# Designing a minibinder against a penicillinase repressor

Our target is a penicillinase repressor from Bombilactobacillus, a member of a family of DNA-binding proteins known for regulating antibiotic resistance genes.

Target sequence: MKRLTRRETDIMHVLWNATEALSARDIAQANPEISQNTIQSLIKKLLDENFIKVDGFKSTGTIYTRKFVPNISEQEYFFTTVSKKSFQKYLTAFITDNNNARELQDLKTKVNKRLKELQ

We begin with a minibinder of 73 residues.

Starting sequence: SVVDDNVSIARVLLGVFQPAAKAAGDDEELADEADRIKQWALAVINETLRENPDLTDDQRDRLESYKRQAEAQ

Modelled complex:
């Protein structure tokens, strides 16, 4: 997965936290430090790279304005950016050094549930 | 439940983040990776809080505590 730039991340963060699809104007209002022309360019790039998609239109008379939603969730994005090898190393450390038996039992239960599903 | 699973995932991600951040020291690539694990944890927490208005007080308190712990680093 391509890594987002800072400005692209700022736009995605607005969309990830929104409760509804947002127009380019809505996105620009949430990011007032970014020029309108730059917002349009970044939206086009995020569309081309499939980070966002069109999901509806806003009508103001004879004008229809596209609305956008994320195509990938925030947690899905960050999951793709973390090395599996590094994650497994630190997960092993977390388990090995964990003195909280309740937390360890909760993990064991989830692993056992998944193993049972695979039978 | 889905909410309980996400609370557990957030706890694990914090448990992974903390030693990764300590091990990074001055290594910029390792620090960036630790930060991505932190952001993953925050994404799980914030999406769970946002998408589940029915959280119990215990579930909400645990998620907010995890959020404070992540943000303190």
């Amino acid at each position: 997965m391509k890594r987002l730039t800072r400005r692209e991340t700022d736009i995605m963060h607005v969309l990830w936290n929104a409760t509804e699809a947002l127009s380019a104007r809505d996105i620009a209002q949430a990011n007032p430090e970014i020029s309108q022309n730059t917002i349009q360019s970044l939206i086009k790039k995020l569309l081309d790279e499939n980070f966002i998609k069109v999901d509806g239109f806003k009508s103001t008379g004879t004008i229809y304005t596209r609305k956008f939603v994320p195509n990938i969730s925030e947690q899905e994005y960050f999951f793709t950016t973390v090395s599996k090898k590094s994650f497994q190393k630190y997960l092993t450390a977390f388990i090995t050094d964990n003195n909280n038996a309740r937390e360890l039992q909760d993990l064991k239960t989830k692993v056992n549930k998944r193993l049972k599903e695979l039978q | 439940s889905v909410v309980d699973d996400n609370v557990s995932i957030a706890r694990v991600l914090l448990g992974v983040f903390q030693p990764a951040a300590k091990a990074a020291g001055d290594d910029e690539e390792l620090a960036d990776e630790a930060d991505r694990i932190k952001q993953w944890a925050l994404a799980v927490i914030n999406e769970t809080l946002r998408e589940n208005p029915d959280l119990t007080d215990d579930q909400r308190d645990r998620l907010e505590s995890y959020k404070r712990q992540a943000e303190a680093q």

The site is largely helical. Target residues F78, F79, F87, Y90, L91 and F94 offer a greasy surface, bordered by polar groups such as R3, N17, E74, Q75, E103 and K110. The binder meets it with its first two helices.

All the structures and binding outcomes here are computed estimates, and none has been measured. Each variant makes changes to the binder and is compared with the parent sequence, the best design up to that point.

## V16A and E33K

Binder V16 rests against target F87, Y90 and L91, while binder E33 hydrogen-bonds to target S86 and the backbone of S83. We change them to alanine and lysine.

In terms of predicted binding, this is a step backward, so the parent stays. A16 no longer reaches target L91, and K33 loses both hydrogen bonds. Either loss could be responsible, and new salt bridges elsewhere apparently don't compensate.

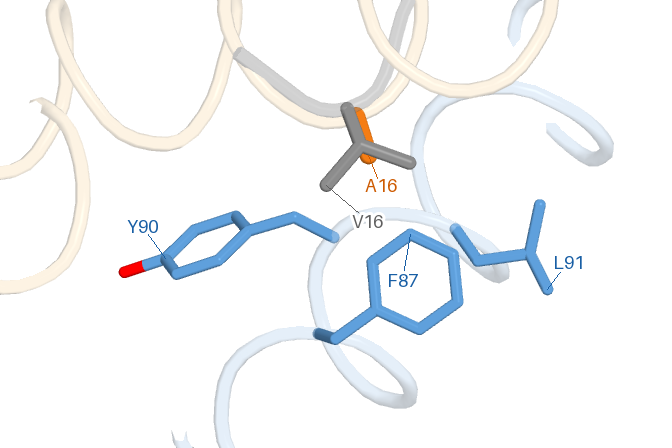
V16A beside target F87, Y90 and L91, with the old side chain gray, the new one orange and target residues blue. The close-ups each come from a single predicted structure, whose polar contacts are dashed; a bond that most other predictions lack is treated as absent in the text.

## R11H and D32N

Binder R11 lies against target F94 and E103, forming a salt bridge with the latter. Binder D32 has no steady partner on the target.

The modelled interaction suffers, and we keep the parent. H11 hydrogen-bonds to target E103 but gives up the salt bridge and F94, while N32 stays uninvolved. Histidine, shorter and mostly neutral, is probably a poor substitute for arginine here.

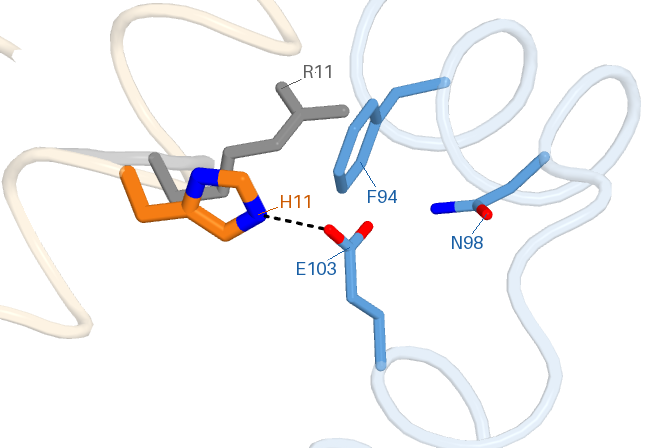
R11H with target F94, N98 and E103.

## L13N and A20L

Now two hydrophobic contacts: binder L13 touches target F87, and binder A20 touches target Y90.

The predicted verdict on binding is steady, and neither change is adopted. N13 only grazes target F87, while L20 keeps the contact with Y90. Both positions may be tolerant, or a loss at one may offset a gain at the other.

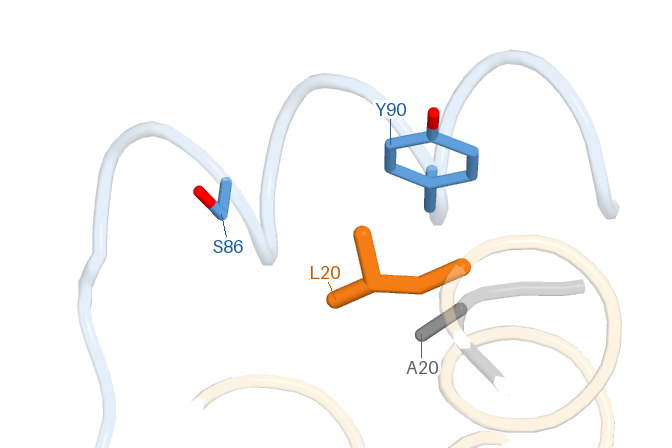
A20L with target S86 and Y90.

## A31K and R36D

Binder A31 makes no lasting target contact. Binder R36 leans on target T81 and hydrogen-bonds to its backbone, with the positively charged target R3 nearby.

For predicted binding, this is an improvement, and both changes enter the parent sequence. D36 forms a salt bridge with target R3 and touches T81 and V82. Binder R50 also gains a salt bridge with target E74. Turning repulsion into attraction at 36 is the likely explanation, since K31 finds no steady partner, though we haven't separated the two.

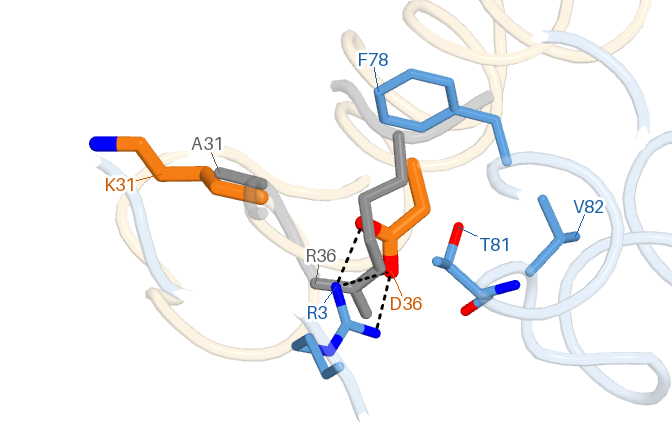
R36D and A31K, with target R3, F78, T81 and V82.

## V44F and R50E

Binder V44 sits against target Q75. Binder R50 hydrogen-bonds to target N17 and the backbone of W16, and pairs with E74.

The computed interaction suffers badly, and the parent stands. Neither new residue holds a steady target contact, and binder V12 and L13 lose their aromatic partners too. Glutamate cannot donate arginine's hydrogen bonds and would repel target E74, while phenylalanine may be too bulky at 44.

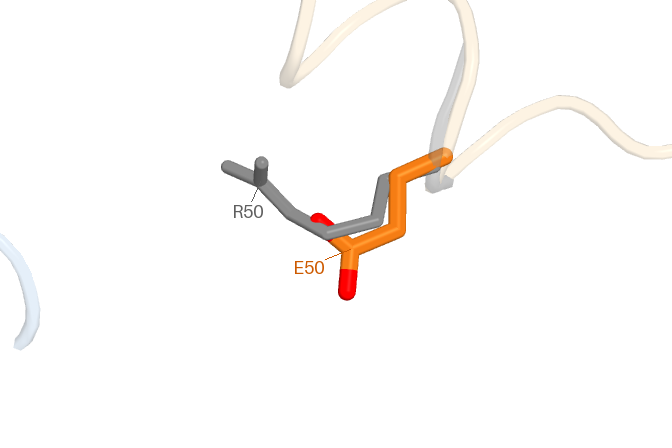
R50E, with the old binder laid onto the new pose and no target residue close enough to draw.

## D36K and N46F

Binder D36 pairs with target R3 and touches T81 and V82. Binder N46 just brushes target E74.

Here the predicted verdict is worsened binding, so we discard both changes. K36 puts a positive charge back beside target R3, and F46 has no steady contact. Together with R36D, this suggests that position 36 prefers an acid.

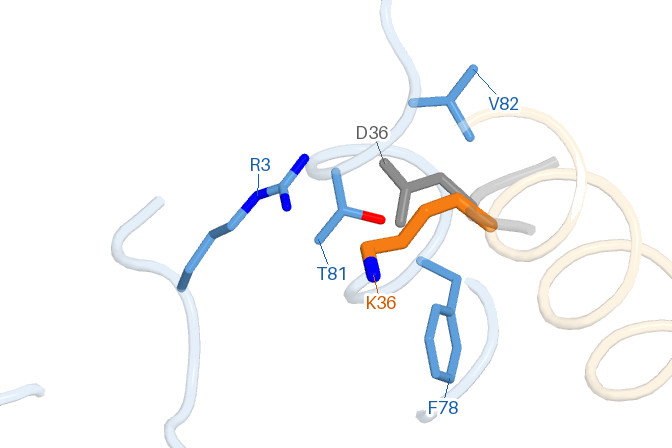
D36K with target R3, F78, T81 and V82.

## R11V and R50Q

This variant replaces two binder arginines: R11, which touches target F94 and E103, and R50, which engages target W16, N17 and E74.

In predicted binding, it falls a long way behind the parent, which we retain. V11 merely touches target E103, and Q50 hardly reaches N17. Both salt bridges are gone, so the binder has plausibly lost an anchor at each end of the site.

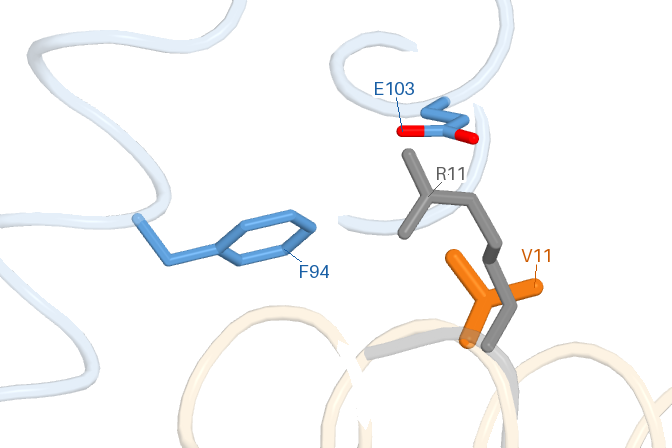
R11V with target F94 and E103.

## V16M and W40L

Binder V16 contacts target F87, Y90 and L91, and binder W40 spreads over target F78, F79, V82 and F87.

The modelled interaction benefits, and we carry both changes forward. M16 keeps valine's partners, L40 keeps all of tryptophan's except F87, and binder I37 now reaches target Y90. Flexible methionine may fit the aromatic surface more closely, or the pair may let the helices settle differently. The contacts alone don't decide it.

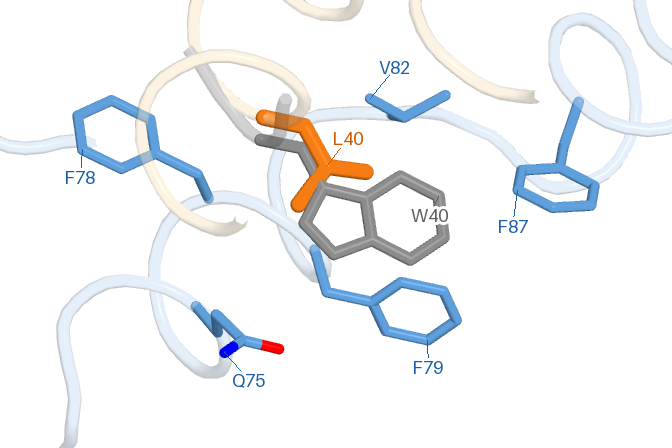
W40L with target Q75, F78, F79, V82 and F87.

## M16L and I37L

Binder M16 lies on target F87, Y90 and L91, and binder I37 on target V82 and Y90. Both become leucine.

The verdict on predicted binding is much worse, and the parent is unchanged. Yet both leucines keep the old partners, and L16 adds target F94. The contacts don't explain the drop, although side-chain shape may matter here as well as greasiness.

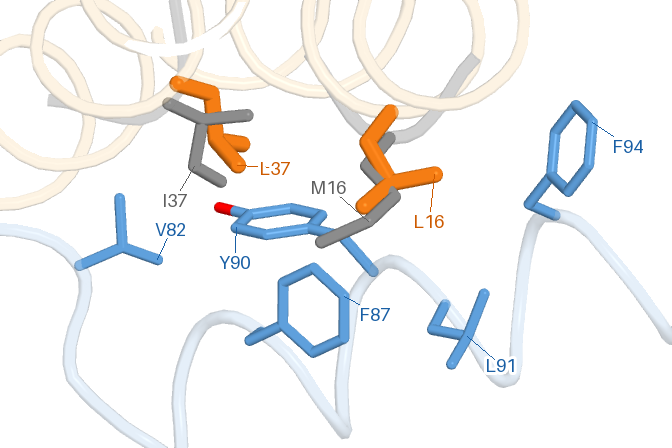
M16L and I37L, with target V82, F87, Y90, L91 and F94.

## P19V and V44A

Binder P19, within the first helix, only skims target Y90. Binder V44, in the second, touches target Q75.

As far as predicted binding goes, this improves on the parent and replaces it. V19 meets target A93, and A44 still touches Q75. Binder E33 gains a salt bridge with target K89 and rests against S86 and Y90. Removing proline restores a backbone hydrogen-bond donor, and alanine suits helices, so either change could help the binder seat itself.

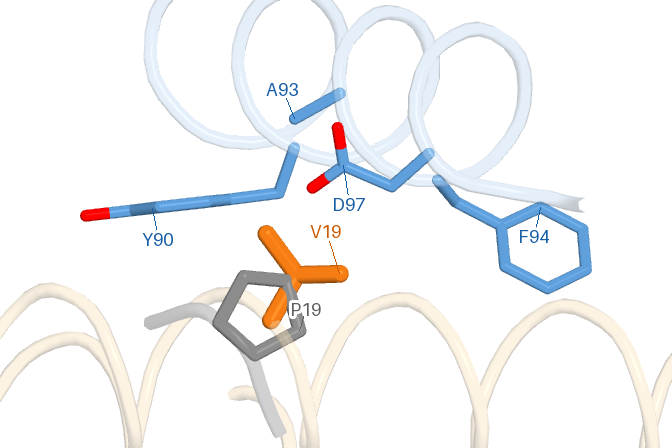
P19V with target Y90, A93, F94 and D97.

## R11Y and A43K

Binder R11 holds its contacts with target F94 and E103, while binder A43 sits against target E74 and Q75.

The predicted interaction suffers severely, and we stay with the parent. No reliable bound arrangement emerges, so we have no new contacts to read. Tyrosine cannot form arginine's salt bridge, and lysine may crowd position 43, but both explanations are conjecture.

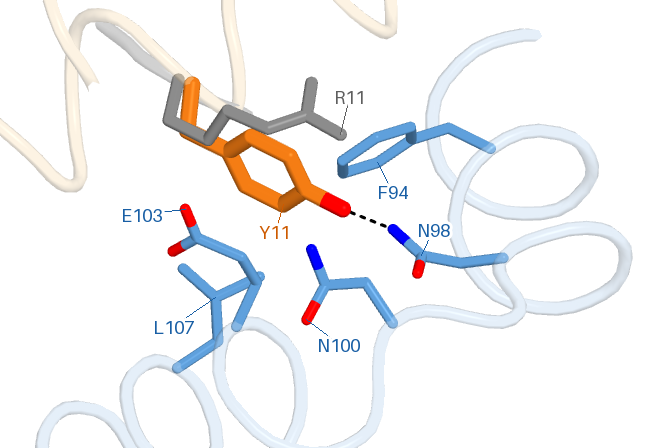
R11Y with target F94, N98, N100, E103 and L107.

## D5K and G15P

Binder D5 forms a salt bridge with target K110, and binder G15 lightly brushes target F94.

Our computed verdict is sharply worsened binding, so neither change survives. K5 loses its partner. P15 does touch target F94, but binder R11 and L13 lose packing contacts. The charge reversal probably hurts, and proline may distort the first helix.

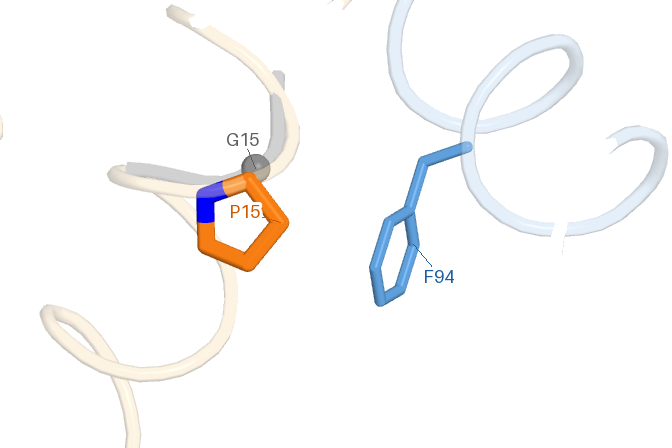
G15P with target F94.

## L40Y and E47Q

Binder L40 contacts target F78 and F79. Binder E47 lies against target Q75 and hydrogen-bonds to its backbone.

In predicted binding, this is neither a gain nor a loss, and the parent remains. Y40 additionally reaches target Q75, V82 and F87, and Q47 preserves the hydrogen bond, while a few contacts elsewhere disappear. Position 40 seems to accommodate a ring, though touching more residues brings no evident advantage.

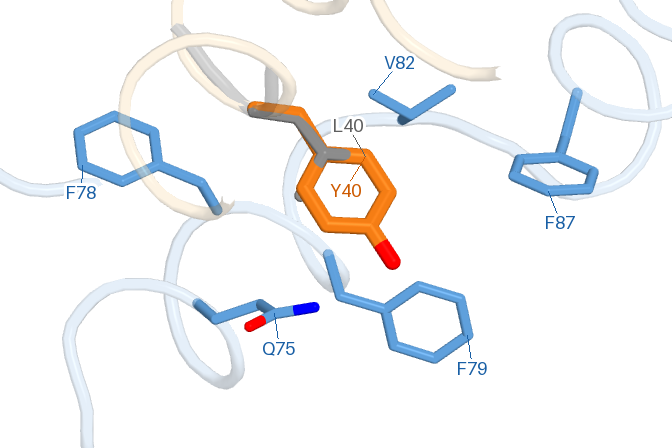
L40Y with target Q75, F78, F79, V82 and F87.

## V12K and A43V

Binder V12 rests on target F94, and binder A43 on target E74 and Q75.

The modelled interaction suffers heavily, and we keep the parent. The complex cannot be placed with confidence. Lysine may put a charge against a greasy surface, and this is another variant that enlarges position 43, which hints at limited room there.

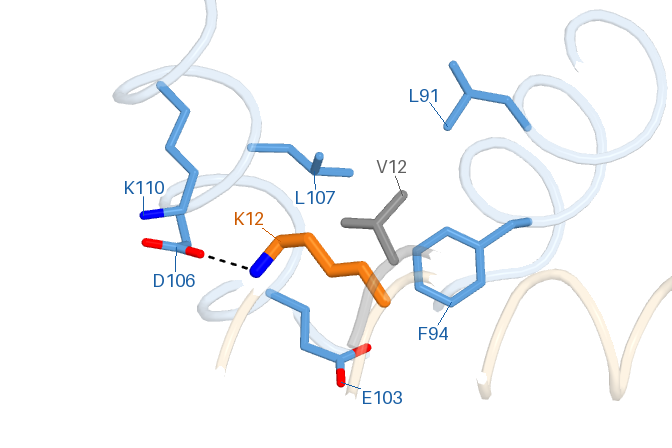
V12K with target L91, F94, E103, D106, L107 and K110.

## E33F and A44E

Binder E33 hydrogen-bonds to target S86 and Y90 and pairs with K89. Binder A44 touches target Q75.

The predicted verdict is much weaker binding, and both changes are dropped. F33 touches target V82, S86, F87 and Y90 but forfeits the polar bonds. E44 scarcely meets target Q75, and binder E47 loses its hydrogen bond there. Added greasy contact apparently cannot cover these losses.

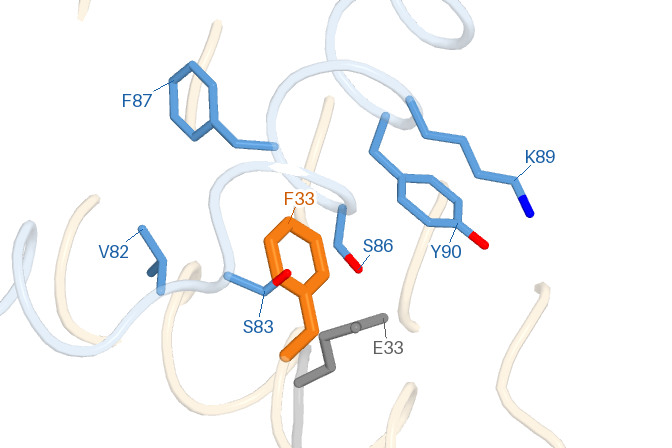
E33F with target V82, S83, S86, F87, K89 and Y90.

## Q39R and R50Y

Binder Q39 leans on target F78, while binder R50 ties together target W16, N17 and E74.

For predicted binding, this is a step back, so the parent holds. R39 still touches target F78, but Y50 has no steady contact. The loss of arginine's network is the likelier cause.

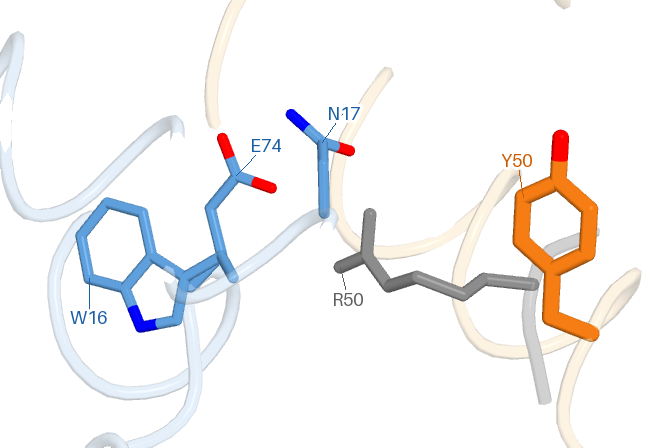
R50Y with target W16, N17 and E74.

## E29D and L40G

Binder E29 has no steady target contact, and binder L40 lies against target F78 and F79.

The computed interaction suffers greatly, and the parent is retained. D29 remains uninvolved, while G40 barely reaches target F78 and loses F79. Glycine probably leaves a gap that leucine, tyrosine and tryptophan all fill, and it may also loosen the helix.

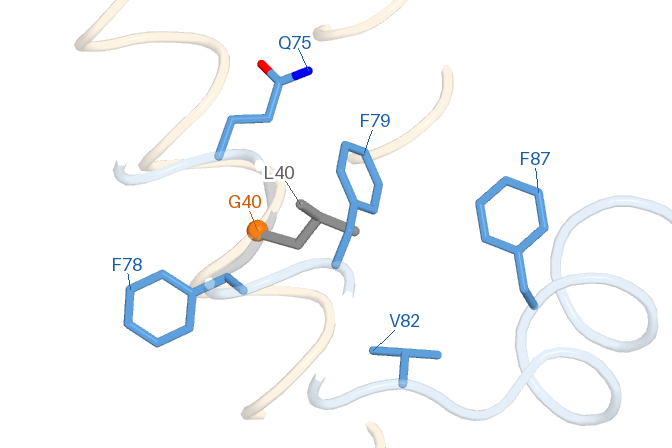
L40G with target Q75, F78, F79, V82 and F87.

## E47H and R50N

Binder E47 touches target Q75 and bonds to its backbone, and binder R50 engages target W16, N17 and E74.

The verdict is worsened predicted binding, and we keep the parent. H47 only grazes target Q75, and N50 has no steady partner. Asparagine presumably lacks the reach and charge needed at 50, though the lost bond at 47 may contribute.

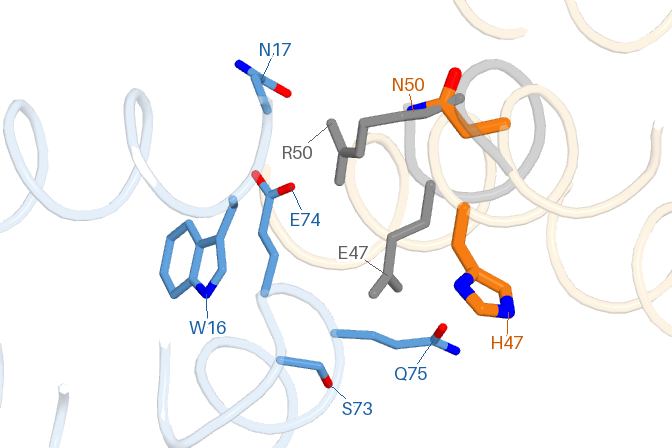
R50N and E47H, with target W16, N17, S73, E74 and Q75.

## What this target wants

The best design carries V16M, P19V, A31K, R36D, W40L and V44A. Its modelled interface is confident, and its predicted binding is far better than that of the starting design.

Final sequence: SVVDDNVSIARVLLGMFQVAAKAAGDDEELKDEADDIKQLALAAINETLRENPDLTDDQRDRLESYKRQAEAQ

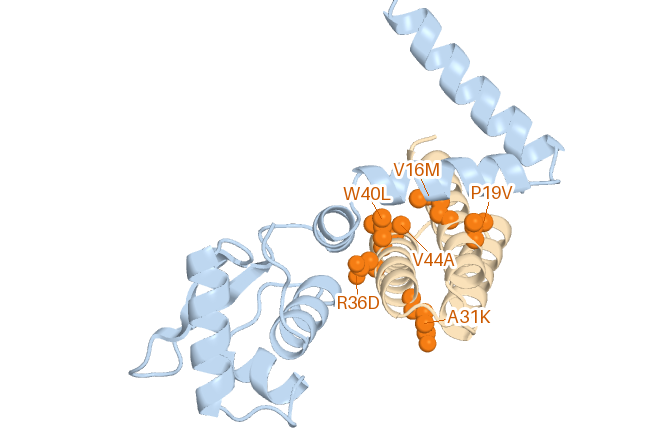
The whole final complex, with the target pale blue, the binder pale orange and side chains that differ from the start as orange spheres.

Because changes came in pairs, our conclusions about single positions are inferences. The predictions favor a hydrophobic center: binder V12 on target F94, M16 on target F87, Y90 and L91, I37 on target V82 and Y90, and leucine or perhaps tyrosine at 40 on target F78 and F79. They also favor valine over proline at binder position 19, and small residues at 43 and 44 beside target Q75.

Around that center, the predictions favor matched charges: binder D5, E33 and D36 opposite target K110, K89 and R3, and binder R11 and R50 opposite target E103 and E74. Every variant replacing either arginine is predicted to bind less well. At binder position 47, glutamate or glutamine keeps the hydrogen bond to target Q75.

What the predictions disfavor is like charges facing each other, proline within the first helix, glycine at binder position 40, bulk at 43 or 44, and the assumption that a swap as mild as leucine at both 16 and 37 comes free.